Client: What surface of the target does this antibody cover?

Consultant: The target is 30S ribosomal protein S20 from Hyphomicrobiales. The Fv lies across an extended loop near its N-terminus, the helix that follows, and a short stretch near the C-terminus. All structures and binding changes here are computed, not measured.

Client: The target sequence is: MAAPVTPKPAKRVMITRIQRCEEMQRQFNHAISEHAKAKRAAKARALQKKAKRYCAGKRQAQGIRAYAEALRLLGVQPIDQ

The starting Fv is: VH: QVQLVQSGAEVKKPGSSVKVSCKASGGYLIFDLLSWVRQAPGQGLEWMGWILPSYRITNYAQKFQGRVIITADESSNTAYMELNSLKSEDTAVYYCAKIEREYSPDGNALIFSSFSIWGQGTMVTVSS VL: DIVLTQTPLSLPVSLGDQASISCRSSQSLLNSDGNTLLHWYLQKPGQSPKLLIYKVSNRFSGVPDRFSGSGSGTDFTLKISRVEAEDLGVYFCSQVTEYDVYTFGAGTKLELK

Modelled complex:
Amino acid sequence: MAAPVTPKPAKRVMITRIQRCEEMQRQFNHAISEHAKAKRAAKARALQKKAKRYCAGKRQAQGIRAYAEALRLLGVQPIDQ
Amino acid sequence: QVQLVQSGAEVKKPGSSVKVSCKASGGYLIFDLLSWVRQAPGQGLEWMGWILPSYRITNYAQKFQGRVIITADESSNTAYMELNSLKSEDTAVYYCAKIEREYSPDGNALIFSSFSIWGQGTMVTVSS
Amino acid sequence: DIVLTQTPLSLPVSLGDQASISCRSSQSLLNSDGNTLLHWYLQKPGQSPKLLIYKVSNRFSGVPDRFSGSGSGTDFTLKISRVEAEDLGVYFCSQVTEYDVYTFGAGTKLELK
């Protein structure tokens, strides 16, 4: 399959909070795979599940903050921080 | 901390193409916002374009539109800049650099800021 | 396209001097959100540029406090209170538009008299 054509931006790059939730989930997937045995991995996974529920429940700002905390528990700098 | 290591120097003939690589370590490139900037000998800095790999978005300086292709490969954690139809005035050091990004107060617009981390540069010489 | 004009292009100094470098833009850099995305870089001989000051006046990590940035609108200044040998090199200002398009000034070479 050919990759989709990305339109040339006319203004600032606009990333919705839903898209930010999706990007942070991907970041968490990479981080947890590297840190699966980390001391705080179980706490980080619990917090990521909470973040996912917030993002699905139209509370994306709370979800983004919870993703950031989950990433920090793994010693990973959240995107945008 | 992210580090950016670029491919080695190249000597090219006019009309050919060059593809410079930029490998990230200490982070995952797919989550970076990455730019290419060049510097002709004895001259200033010239922005070429950037890539936001997470969303498959690129933007090129008007001067390079149609000649430059910026890509990223997640599996190798490497970004590439390809410049086609080379001319002698394309002789320069080519840098990759990480763009710092922020969000607007409403949380929806991505704000592109400074170049915080630079690769070591790749000299590309175009001569007949 | 926003043009950044740096003055002077060459700035001869003695060590310990105060140095001042100007960057003037062809149009206001004050964005609708209140940000001014004007940055300063130092390129030492044989090295990649390094970020020095971001958003007009914020020192990047590890940058000594003898460096300060100021300005607004179209006029911006980088000051070095006491020049040291490690400060020699070429200083560039840069800006980014609301359409994520970058331009640079031509550079100011800080060099010994």

Consultant: Numbering runs sequentially along each chain. Binder residues carry VH or VL, and unlabelled residues are the target's. Each mutant is compared with the working design, the best so far.

Client: Hypothetically, would VH Y103->D/VL S32->Y make binding worse or better?

Consultant: Worse, by prediction. VH Y103 rests against I15, R20 and D80. Aspartate forms a salt bridge with R20, but gives up the ring's packing and brings negative charge near D80. That probably outweighs the new contact between VL Y32 and K8, though the substitutions aren't separated.

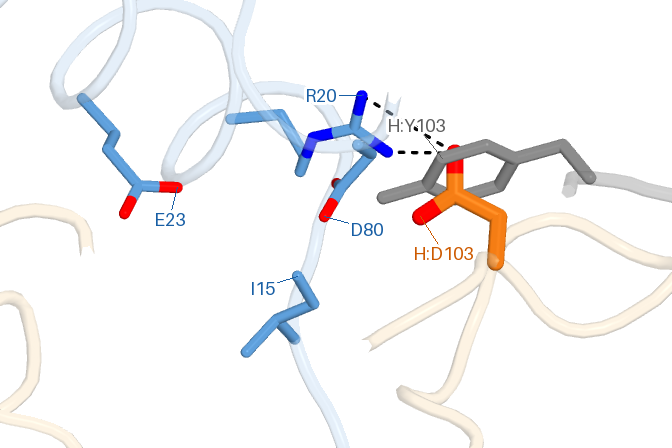
VH Y103->D beside I15, R20, E23 and D80, with the old side chain gray, the new one orange and target residues blue. Each close-up shows one of several predicted models, with close polar atoms joined by dashes; only those that persist from model to model count as bonds in the text.

Client: Would swapping the working design for VH D32->L/VL D100->N improve our hit?

Consultant: Yes, a predicted improvement, and both carry forward. VH position 32 has no steady target contact either way. VL D100 grazes K11, while asparagine also brushes R12 and V13. VH D106 loses its backbone hydrogen bond to R17. These contacts don't explain the gain.

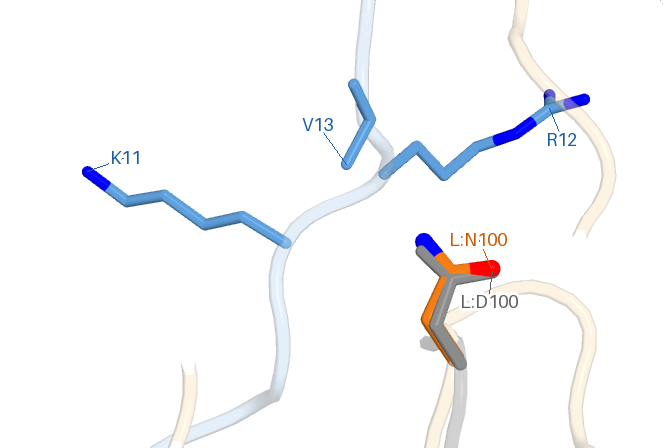
VL D100->N with K11, R12 and V13.

Client: Briefly: VH S54->N/R101->Y and binding?

Consultant: The pair is expected to impair it. Asparagine at VH 54 still bonds to R26 but drops serine's hydrogen bond to E23. Tyrosine at VH 101 leans on I79 but cannot replace arginine's salt bridge to E23. Taking both partners from that carboxylate is the likely cost.

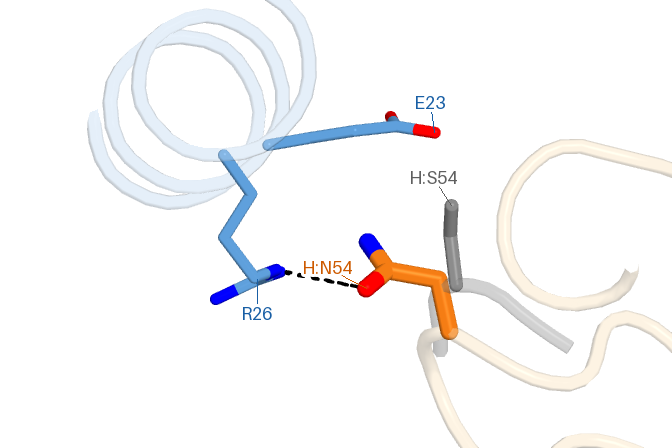
VH S54->N with E23 and R26.

Client: Is VH Y55->W/VL Y99->A better, worse or the same as the working design?

Consultant: Worse in the model. Tryptophan covers I15, Q19 and E23 as VH Y55 does, but loses the hydrogen bond to E23. VL Y99 lies along A10, K11 and R12, whereas alanine only skims K11. Either loss could be responsible.

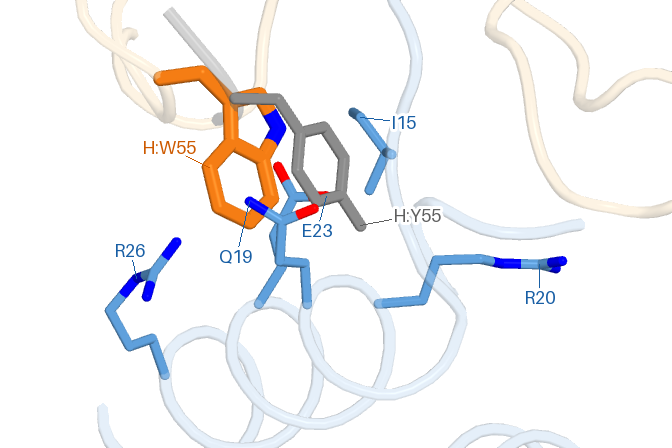
VH Y55->W with I15, Q19, R20, E23 and R26.

Client: Does binding survive VH S54->P/Y55->W intact?

Consultant: No, it is predicted to weaken sharply. Tryptophan again fails to bond to E23, and proline loses serine's bonds to E23 and R26. New contacts from VH Y103 to R20 and VH A109 to R12 don't compensate. Proline lacks a hydroxyl and may also constrain CDR-H2 unfavorably.

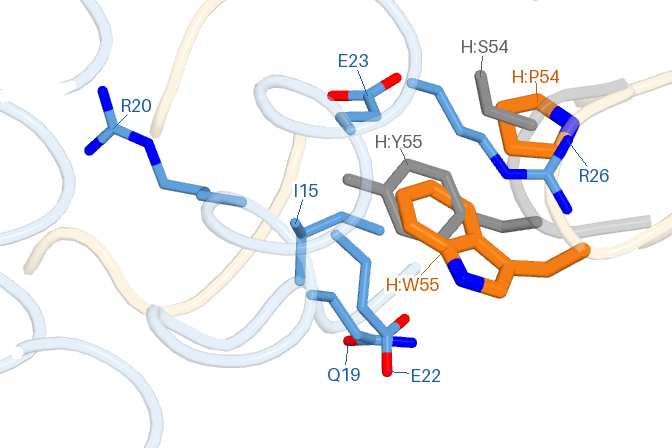
VH S54->P/Y55->W with I15, Q19, R20, E22, E23 and R26.

Client: Would VH L33->D make this a worse binder or a better one?

Consultant: Better, as computed, so it joins the working design. Leucine has no steady target contact, and aspartate just reaches I79. VH R101 now settles against I79, while VH F31, Y103 and F112 lose packing with E23, I15 and V13 respectively. The aspartate may help position the arginine, but that is only an inference.

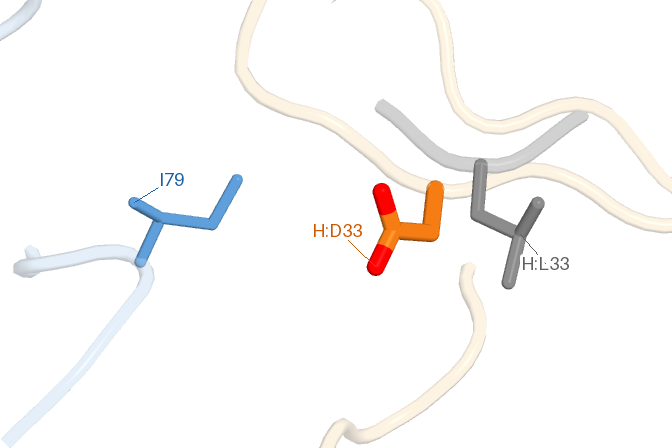
VH L33->D with I79.

Client: Would moving to VH Y55->G improve our hit?

Consultant: No, a large predicted setback. The tyrosine covers I15, Q19 and E23, and hydrogen-bonds to E23 and the Q19 backbone. Glycine keeps none of this. VH S54 also loses contacts with E23 and R26, and VH L110 leaves I15, so the ring appears to support its neighbors too. This single substitution isolates the tyrosine's value.

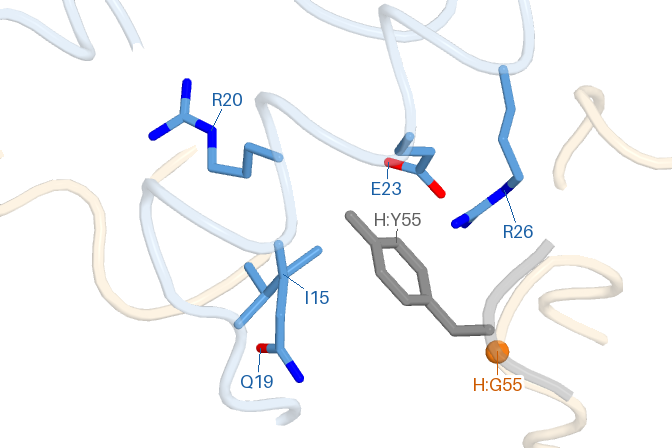
VH Y55->G with I15, Q19, R20, E23 and R26.

Client: In short, VH F31->N/R101->L and binding?

Consultant: They impair it greatly in the prediction. VH F31 spreads across R26, Q27, H30 and I79, and asparagine trades that for a hydrogen bond to E23. Leucine at VH 101 loses the E23 salt bridge and scarcely reaches I79. The binder shifts, breaking the bonds from VH Y28 to E34 and VH Y55 to E23.

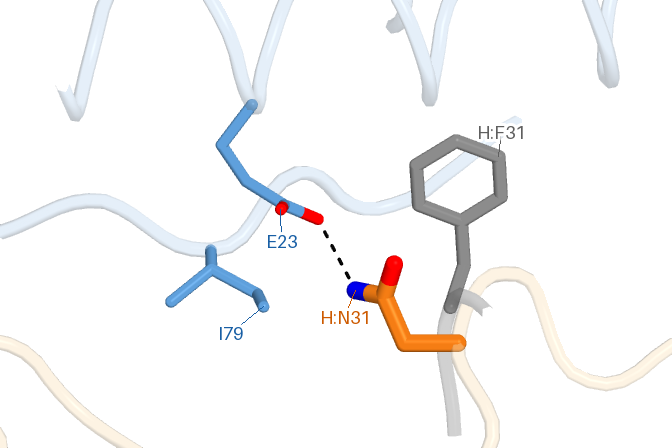
VH F31->N with E23 and I79, the old binder laid onto the new pose.

Client: Can you tell me whether VH G107->Q/N108->M is better, worse or the same?

Consultant: Predicted to be worse. Methionine keeps the main-chain pairing of VH N108 with I15 and adds packing against T16 and R17. Glutamine, though, loses the backbone bond from VH G107 to R20 and only brushes R12 and M14. VH Y103 leaves D80, and VH R101 sits near the like-charged R20, suggesting an unfavorable rearrangement of CDR-H3.

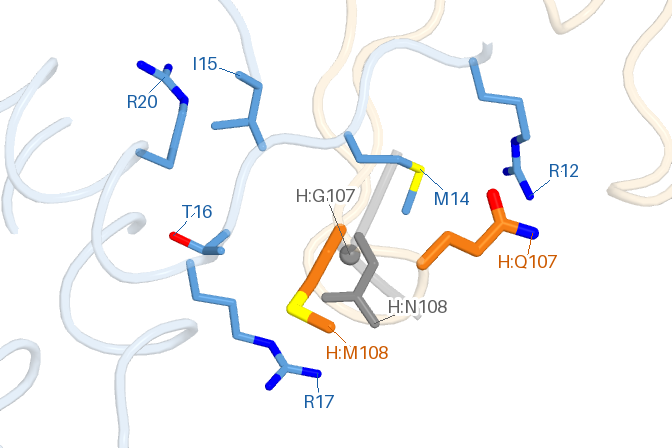
VH G107->Q/N108->M with R12, M14, I15, T16, R17 and R20.

Client: Does binding come through VH Y55->D/L110->E intact?

Consultant: No, it is expected to weaken severely, and the complex cannot be modelled reliably, so the new contacts are unknown. In the working design, VH Y55 lies against I15 and E23, while VH L110 pairs with the V13 backbone and covers V13 and I15. Carboxylates plausibly suit neither these nonpolar side chains nor the acidic E23.

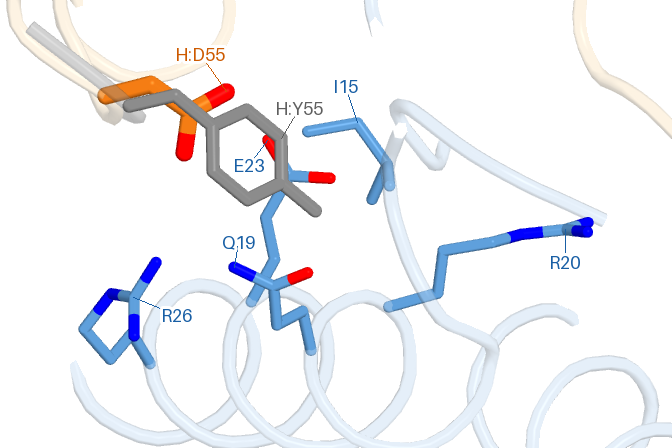
VH Y55->D laid onto the earlier design's pose, with I15, Q19, R20, E23 and R26.

Client: Hypothetically, is binding worse or better with VH D33->E/W50->Y?

Consultant: Much worse, by prediction. The longer glutamate brings negative charge close to E23, and VH R101 comes off I79. VH W50 sits against V13, which the smaller tyrosine hardly reaches. Both substitutions look conservative, yet repulsion and lost packing may each contribute.

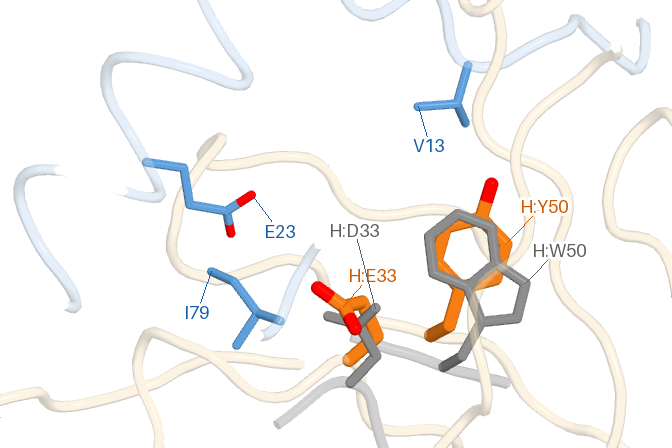
VH D33->E/W50->Y with V13, E23 and I79.

Client: Would swapping in VH R101->W/S104->A be an improvement?

Consultant: No, a major setback in the model. Tryptophan lies against R20 in place of arginine's contacts with E23 and I79. VH position 104 stays marginal, grazing R12 and now R17. The pose moves and VH F31 leaves R26 and H30, so bulk seems a poor replacement for the charge.

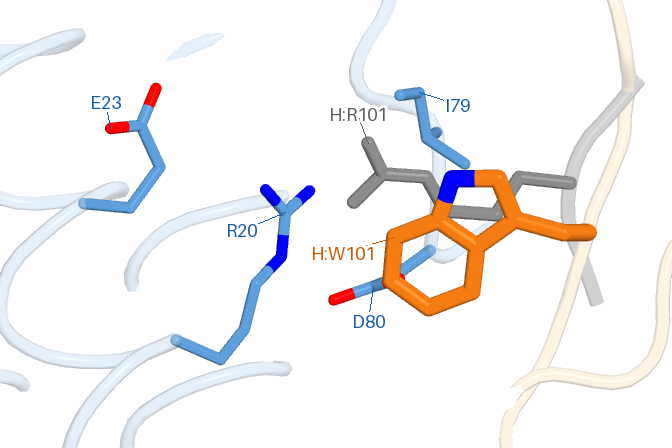
VH R101->W with R20, E23, I79 and D80.

Client: Briefly: VH Y55->L/G107->S and binding?

Consultant: They are predicted to impair it badly. Leucine still meets I15 and E23, but loses Q19 and the tyrosine's hydrogen bonds. Serine preserves the backbone bond from VH 107 to R20, though VH Y103 leaves D80 and VH R101 nears R20. Nonpolar contact alone seems insufficient at VH 55, although serine may share the blame.

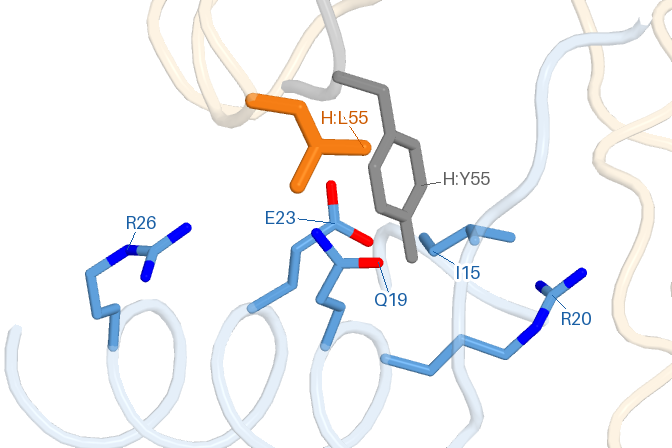
VH Y55->L with I15, Q19, R20, E23 and R26.

Client: Is VH Y28->W/R101->I better, worse or the same as the working design?

Consultant: Far worse, as computed. Tryptophan lies against H30 and E34 but loses the hydrogen bond that VH Y28 makes to E34. Isoleucine only skims I79 and D80, with no salt bridge to E23, and VH F31 slips off R26. Each substitution thus takes a partner from a target glutamate, which probably accounts for the drop.

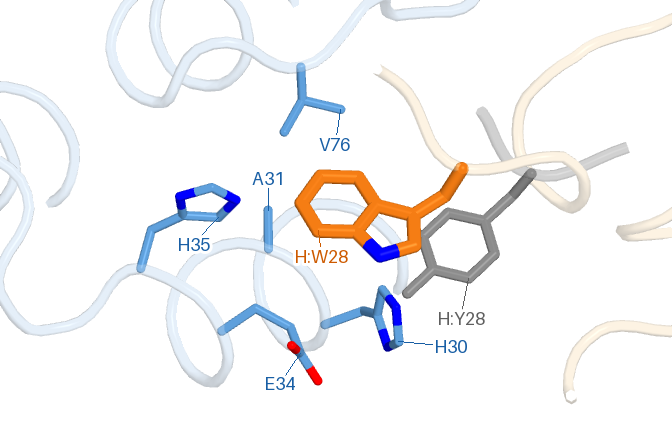
VH Y28->W with H30, A31, E34, H35 and V76.

Client: Does binding survive VH L34->I/D106->S intact?

Consultant: Yes, it is predicted to improve, and both enter the working design. Neither residue at VH 34 steadily contacts the target. VH D106 only brushes R17, whereas serine bonds to it through the binder's backbone. Meanwhile VH G107 loses its bond to R20. That exchange doesn't clearly explain the gain, and neither substitution can take sole credit.

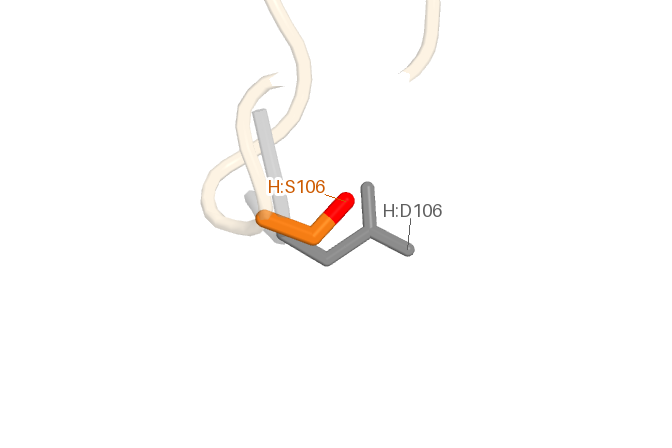
VH D106->S, with no target residue close enough to be drawn.

Client: Would VH R101->T/VL Y99->F make binding worse or better?

Consultant: Much worse in the prediction. Phenylalanine keeps the contacts of VL Y99 with A10, K11 and R12. Threonine loses the E23 salt bridge and hardly meets I79, while VH F31 moves off R26, H30 and I79 toward V76. The missing arginine is the likelier cause.

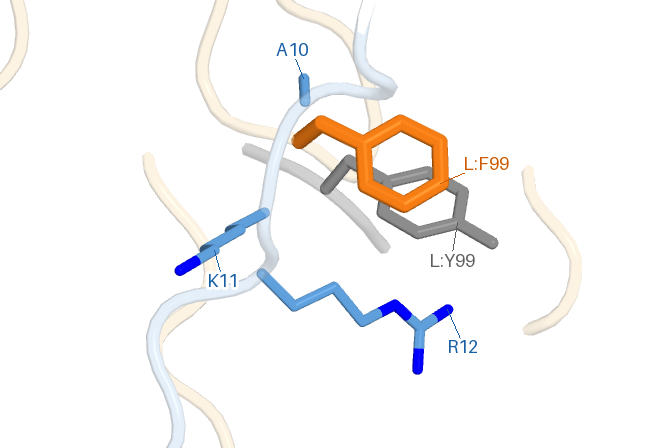
VL Y99->F with A10, K11 and R12.

Client: Which design comes out best overall?

Consultant: The one carrying VH D32->L/L33->D/L34->I/D106->S and VL D100->N. It is predicted to bind far better than the start, with a confidently modelled interface.

Its sequence is: VH: QVQLVQSGAEVKKPGSSVKVSCKASGGYLIFLDISWVRQAPGQGLEWMGWILPSYRITNYAQKFQGRVIITADESSNTAYMELNSLKSEDTAVYYCAKIEREYSPSGNALIFSSFSIWGQGTMVTVSS VL: DIVLTQTPLSLPVSLGDQASISCRSSQSLLNSDGNTLLHWYLQKPGQSPKLLIYKVSNRFSGVPDRFSGSGSGTDFTLKISRVEAEDLGVYFCSQVTEYNVYTFGAGTKLELK

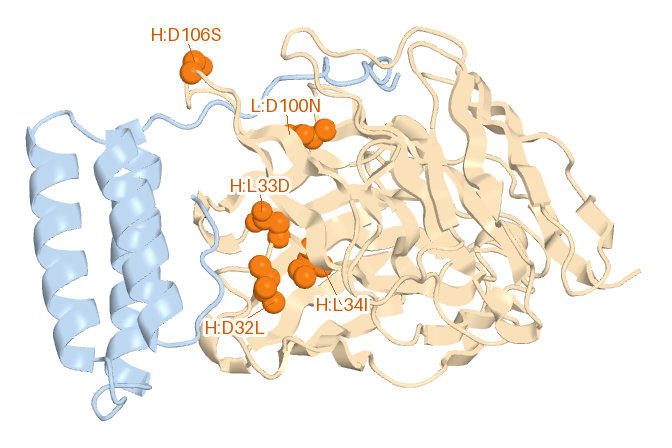
The whole final complex, with the target pale blue, the binder pale orange and side chains that differ from the start as orange spheres.

Client: So what does this target want from a binder?

Consultant: The predictions favor surrounding E23 with hydrogen-bond donors and a positive charge: VH S54, Y55 and R101. Evidence is most direct for VH Y55, which offers both a ring and a hydroxyl. Every mutant lacking VH R101 fares worse in the model, though each carries another substitution.

They also favor aromatics along the helix: VH F31 over R26, Q27 and H30, VH Y28 bonding to E34, and VH Y103 between R20 and D80. The target's extended loop suits main-chain pairing through VH N108 and L110, nonpolar cover for V13 from VH W50 and L110, and a ring at VL 99.

The predicted gains come from the margins of the interface, where the contacts explain little. What to avoid, on these predictions, is removing E23's partners, bringing new carboxylates close to E23, D80 or the V13 and I15 patch, and trading a hydrogen bond or salt bridge for bulk.